# Side-chain replacements in a minibinder against Csx3

The target was the CRISPR-associated protein Csx3 from Sulfurimonadaceae: MIIFTSTKSILNSILITFEIEGGITDPEEVFSTPLPDVPQNMGVILSGRGPIWLYARLVHHFHPARWVAIHDPRIGYIVVQSHVKERHEGEILEGVI

The starting design was an 80-residue minibinder: SNPTMPEVKDAAFSLMFAAMDEYEMSDDEFNRKMSGLIPLVYALEKDPYMSPDDAKNLIADFFRANGLDDVADAFLARLA

Predicted starting complex, target first:
């Protein structure tokens, strides 16, 4: 089971954190699970331990957000999709290194 | 050259965000229009009989129906 939590974060964004109960998930279960609504005119930061295909699904779902970033704990928040000039793909927000 | 569905989808959302800035839309106006655009784009993407070119024209129709004729023109020009 996947649990989502949403909190306001930097640069007018929503941090969406997910946790996979037991750390293992079945793709059929994931694709039957409701995803959080795309926030209104805000960035989205995705964070959580999960498989690559889950991140691909989440990025695809949140494509209409103002921009989308992924939290890599070793690097920071990496922008992977943007519809606005002030954010560009590959930009690192809250860099760690 | 013919657009791909990912190109059509990306252009639709990007032009809607550009329109918010260019036409000084309120948050409420932007959200109402995006709330219409999002389900349209994903429905077109999921339709197995929908060509990207037909989807492009339906999205341009959406922009014109919402009083965004210049956005429709820019959207079509981007995908030309």
């Amino acid at each position: 089971m996947i649990i989502f939590t949403s909190t306001k974060s930097i640069l007018n964004s929503i941090l969406i954190t997910f946790e996979i109960e037991g750390g293992i998930t079945d793709p059929e279960e994931v694709f039957s699970t409701p995803l959080p609504d795309v926030p209104q005119n805000m960035g989205v930061i995705l964070s959580g331990r999960g498989p690559i295909w889950l991140y691909a699904r989440l990025v695809h779902h949140f494509h209409p957000a103002r921009w989308v970033a992924i939290h890599d704990p070793r690097i920071g928040y990496i922008v992977v999709q943007s519809h606005v000039k002030e954010r560009h793909e590959g930009e690192i927000l809250e860099g760690v290194i | 050259s013919n657009p791909t569905m990912p190109e059509v989808k990306d252009a639709a959302f990007s032009l809607m965000f550009a329109a918010m800035d260019e036409y000084e839309m309120s948050d409420d106006e932007f959200n109402r229009k995006m709330s219409g655009l999002i389900p349209l784009v994903y429905a077109l993407e999921k339709d197995p009989y929908m060509s990207p070119d037909d989807a492009k024209n339906l999205i341009a129709d959406f922009f014109r129906a919402n009083g965004l004729d210049d956005v429709a023109d820019a959207f079509l020009a981007r995908l030309a």

The target site comprised helical His60 and His61, strand residues Gln81 and Ser82, and loops bearing Val38, Gln40, Asn41, His63 to Arg66 and His83 to Glu86. The binder met it with two helices. All structures were modelled, and every statement about binding rests on a prediction for the interface rather than a measurement. Each variant was compared with its parent, the best design up to that point.

## Phe17Met

Phe17Met was predicted to be very harmful. In the parent, Phe17 of the binder's first helix lay against target Asn41, Ala65, Arg66, His83 and Val84. Methionine gave no reliable binding pose, suggesting that a flexible chain could not stand in for the flat ring.

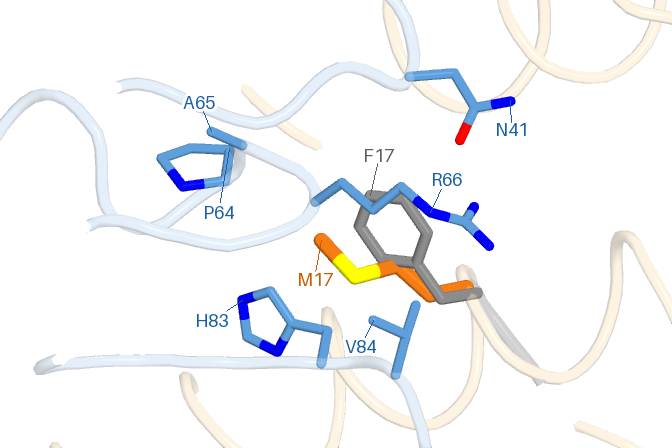
Phe17Met overlaid on the parent's pose near target Asn41, Arg66 and His83, with the old side chain gray, the new one orange and target residues blue. Only one of the repeated predictions is pictured each time, with dashes for its possible hydrogen bonds; the description keeps to bonds found in a majority of the models.

## Phe17Leu

The Phe17Leu variant scored far below the parent and could not be placed confidently on the target. Leucine is hydrophobic, but probably lacked the reach and broad face needed to span these loops.

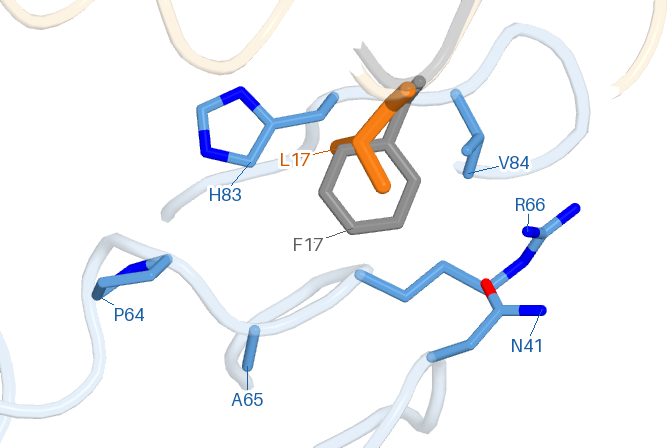
Phe17Leu superimposed on the parent's pose, with target Asn41, Ala65, Arg66 and His83.

## Ser14Asp

Ser14Asp, in the first helix, was predicted to be helpful and was carried forward. Both serine and aspartate hydrogen-bonded to target His83. The partner was thus unchanged, but a charged carboxylate may accept a bond from histidine more strongly than a hydroxyl does.

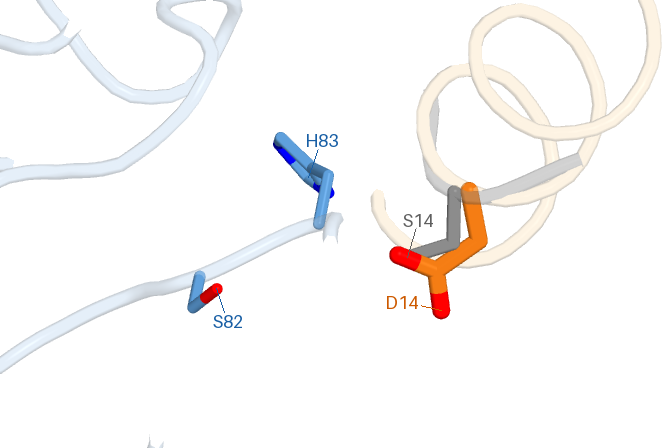
Ser14Asp beside target Ser82 and His83.

## Phe17Val

With Phe17Val, the design was expected to be a much weaker binder, and its placement was uncertain. Short, branched valine presumably left empty much of the space the ring had filled, and it is also less favorable in a helix.

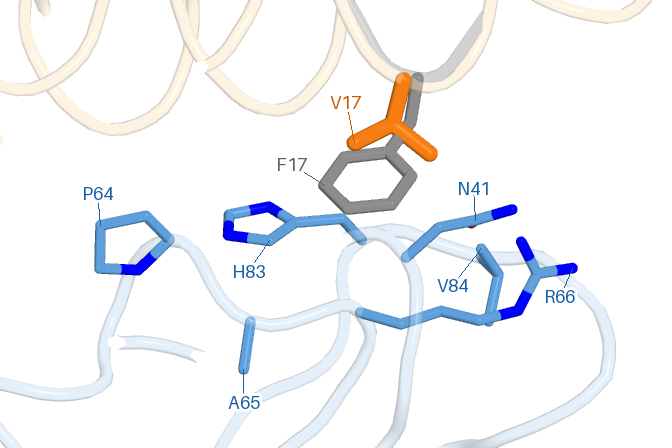
Phe17Val laid onto the parent's pose among target Asn41, Ala65, Arg66 and Val84.

## Phe17Tyr

Phe17Tyr scored above the parent and was retained. Tyrosine preserved the packing against target Asn41, Ala65, Arg66, His83 and Val84 while adding hydrogen bonds to the backbone of Pro64 and Arg66. The hydroxyl likely anchored a ring that already fitted well.

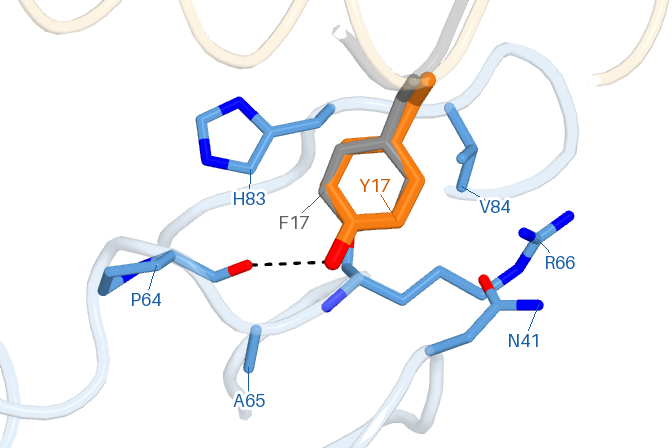
Phe17Tyr with target Asn41, Pro64, Ala65, Arg66, His83 and Val84.

## Glu45Ile

A large predicted loss followed Glu45Ile, in the binder's second helix. Glutamate had hydrogen-bonded to target His60, which isoleucine's side chain cannot do. No dependable pose emerged, consistent with an important role for this polar contact.

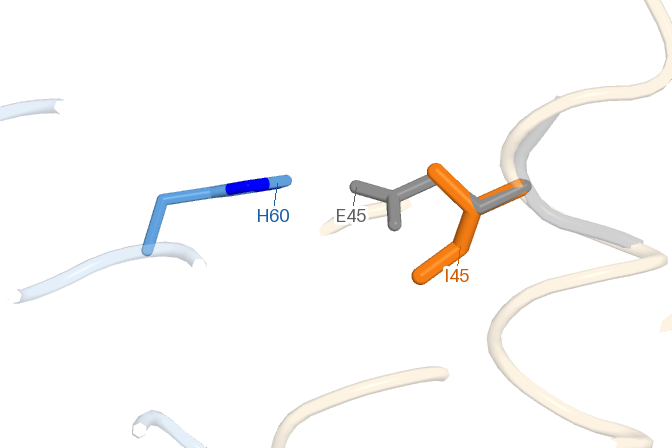
Glu45Ile set onto the parent's pose near target His60.

## Glu45Lys

Glu45Lys also scored far below the parent. Lysine only grazed target His60, and the hydrogen bonds from binder Lys9 to His60 and binder Asp10 to target Gln81 disappeared. A long polar chain was apparently insufficient, and His60 seemed to need an acceptor here.

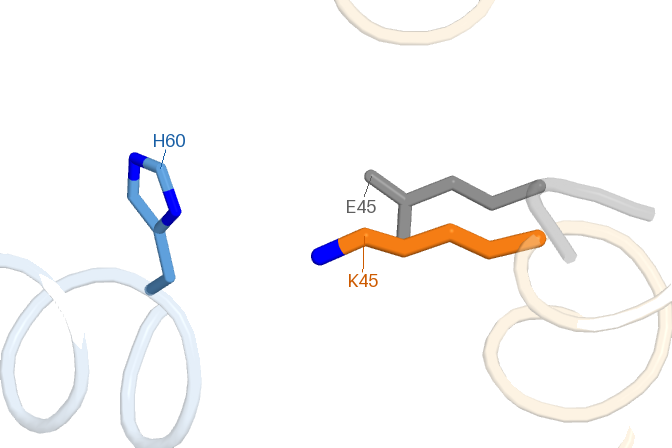
Glu45Lys beside target His60.

## Ile38Asp

Ile38Asp was predicted to be severely harmful. Binder Ile38, in the second helix, had rested on target Pro64, whereas the aspartate variant had no trustworthy pose. Burying a charge against proline's nonpolar ring would probably cost hydration with little in return.

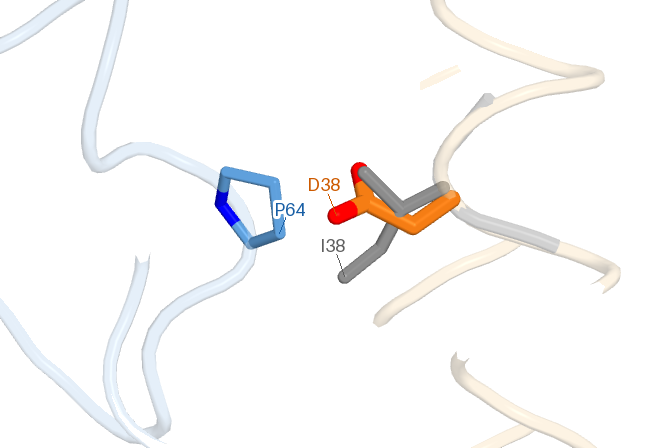
Ile38Asp overlaid on the parent's pose at target Pro64.

## Tyr17His

The Tyr17His variant was expected to be a weaker binder. Histidine kept the backbone bond to target Pro64 and packed against Arg66, His83 and Val84, but lost the Arg66 backbone bond and the packing on Asn41 and Ala65. Contacts shifted elsewhere too, including a new salt bridge from binder Asp21 to Arg66. The smaller ring seemed only a partial substitute.

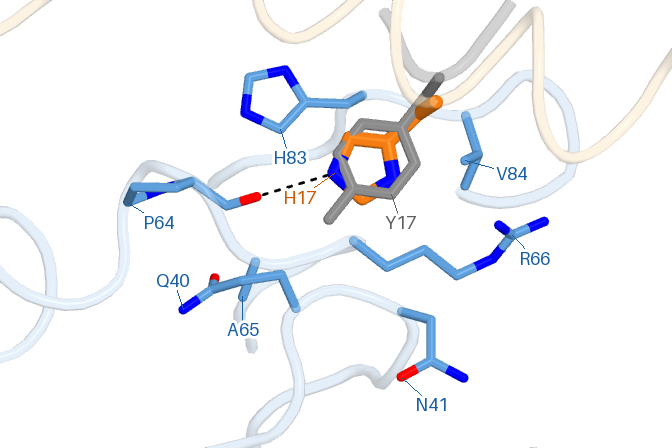
Tyr17His with target Asn41, Pro64, Arg66, His83 and Val84.

## Phe13Gln

Phe13Gln fell far below the parent in the predictions, leaving the complex without a convincing arrangement. Phe13, in the binder's first helix, had packed against target Pro64 and His83. Their rings plausibly suited an aromatic face better than a flexible amide.

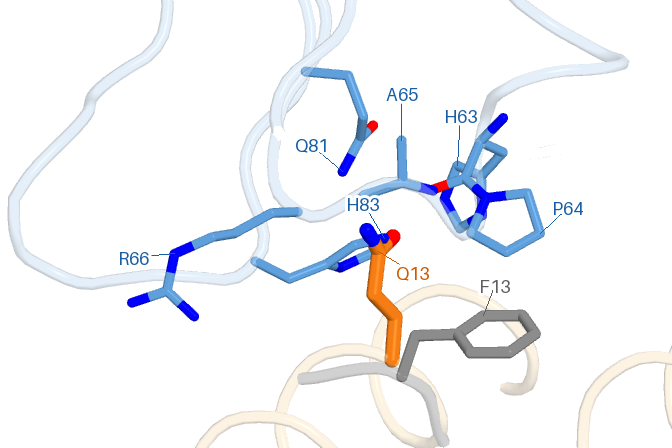
Phe13Gln superimposed on the parent's pose near target His63, Pro64 and His83.

## Met34Lys

For Met34Lys, the prediction was strongly harmful, with no reliable pose. Met34, in the binder's second helix, had made only glancing contact with target Pro64, too little to explain the loss. Lysine may have introduced charge into a nonpolar region or disturbed the binder's own packing.

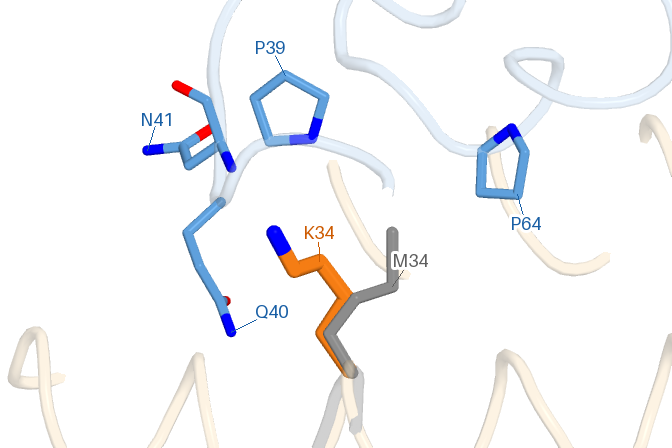
Met34Lys laid onto the parent's pose near target Gln40, Asn41 and Pro64.

## Asn31Leu

Asn31Leu was expected to yield a far weaker binder, and its position on the target was unresolved. Asparagine, in the second helix, had lain against target Gln40. Leucine may have suited that polar neighbor poorly, although this modest contact hardly accounted for so large an effect.

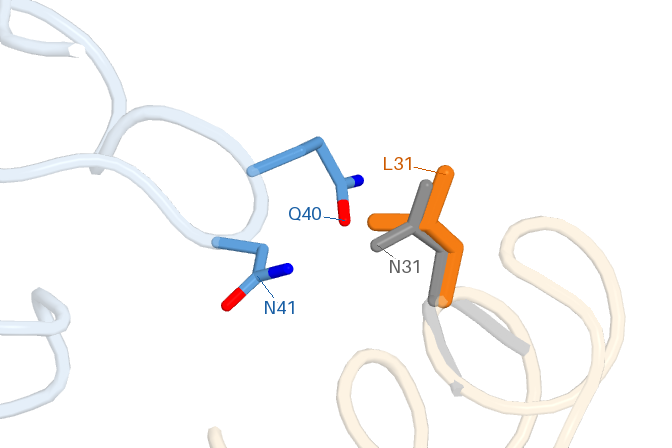
Asn31Leu set onto the parent's pose beside target Gln40 and Asn41.

## Lys9Glu

Lys9Glu, in the first helix, was predicted to be helpful and entered the parent. Glutamate still packed against target His63 but gave up lysine's hydrogen bond to His60, and binder Asp10 lost its bond to target Gln81. Binder Asp21 gained a salt bridge with target Arg66, while approaching the like-charged Glu86. That bridge, or a better charge match with the histidines, may have outweighed the losses.

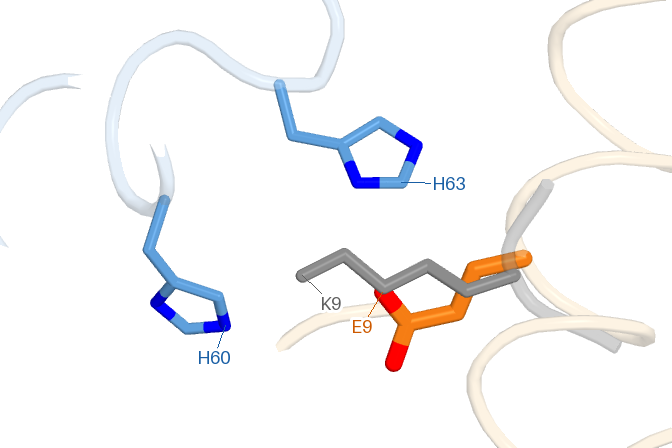
Lys9Glu with target His60 and His63.

## Phe30His

Phe30His scored well below the parent, a large drop. Phenylalanine in the second helix had packed against target Asn41, which histidine scarcely reached. Binder Asp27 gained a hydrogen bond to Asn41, but Asp21 no longer engaged target Arg66 or neared Glu86. The larger, nonpolar ring probably supported this end of the interface better.

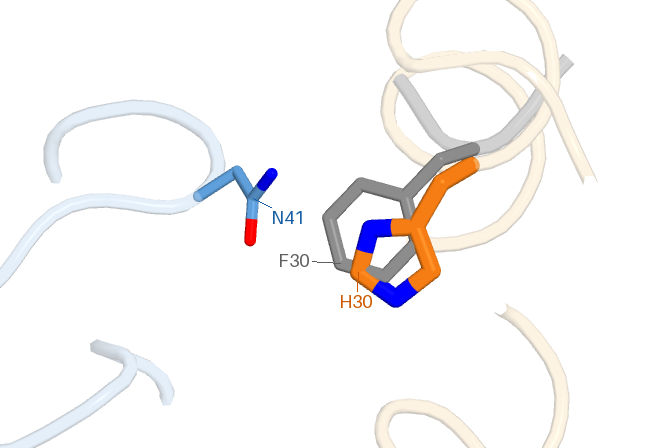
Phe30His beside target Asn41.

## Asp21Ala

Asp21Ala, in the first helix, was predicted to be harmful. Alanine made no persistent target contact, removing both the Arg66 salt bridge and the possible repulsion from Glu86. New contacts from binder Met20, Met34 and Ser35 did not compensate, suggesting that the bridge was worth its electrostatic cost.

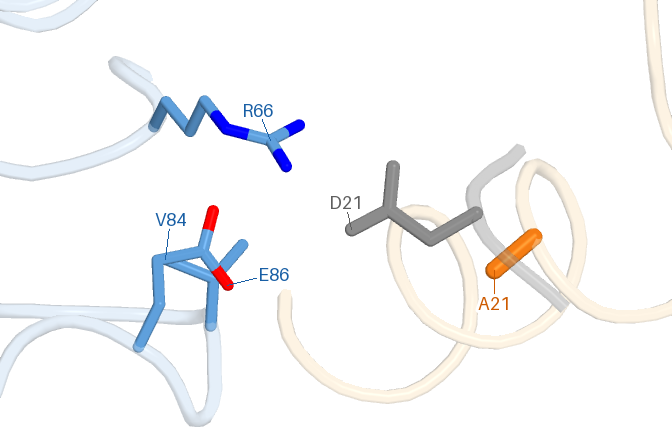
Asp21Ala with target Arg66, Val84 and Glu86.

## Asp10His

The Asp10His variant was expected to be a stronger binder and was kept. This first-helix residue exchanged a hydrogen bond to target His63 for packing against Gln81 and His83. Binder Ile38 also reached target Val38, while binder Tyr42 lost its bond to the backbone of target His60. The added packing plausibly outweighed the lost bonds.

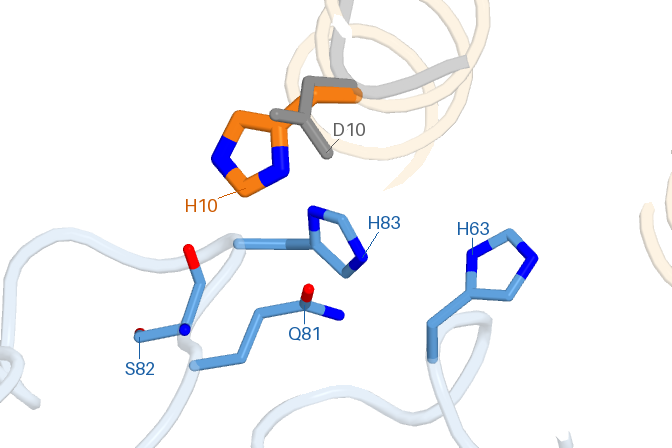
Asp10His with target His63, Gln81, Ser82 and His83.

## The final design and the target's preferences

The best design combined Lys9Glu, Asp10His, Ser14Asp and Phe17Tyr: SNPTMPEVEHAAFDLMYAAMDEYEMSDDEFNRKMSGLIPLVYALEKDPYMSPDDAKNLIADFFRANGLDDVADAFLARLA

It scored far above the starting design, with a confidently predicted interface.

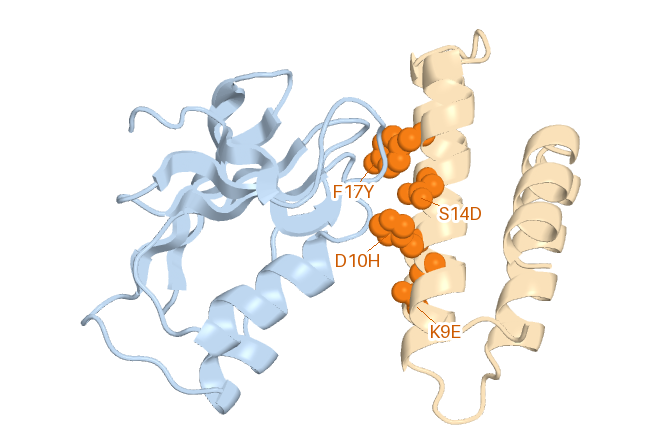
The final complex, with the target pale blue, the binder pale orange and side chains differing from the start as orange spheres.

The predictions favored an aromatic and nonpolar center. Binder position 17 did best with tyrosine, which combined broad packing with bonds to the target backbone at Pro64 and Arg66. Binder Phe13 covered target His63, Pro64 and His83, Phe30 met Asn41, and Ile38 lay against Val38 and Pro64. Methionine was preferred to lysine at binder position 34, and asparagine to leucine at 31, facing target Gln40.

Around this center, the predictions favored acidic binder residues: Glu9 by target His63, Asp14 at His83, Asp21 at Arg66 and Glu45 at His60. Position 10 instead preferred a histidine ring against target Gln81 and His83. Binder Tyr42 contacted target His61 and Pro64, and binder Glu22 paired with target Lys85, but neither was varied.

The replacements to avoid, on these predictions, were aliphatic side chains or a smaller ring at binder position 17, more polar residues at 13 and 30, charges at 34 and 38, a hydrophobic residue at 31, and loss of the carboxylate at 21 or 45.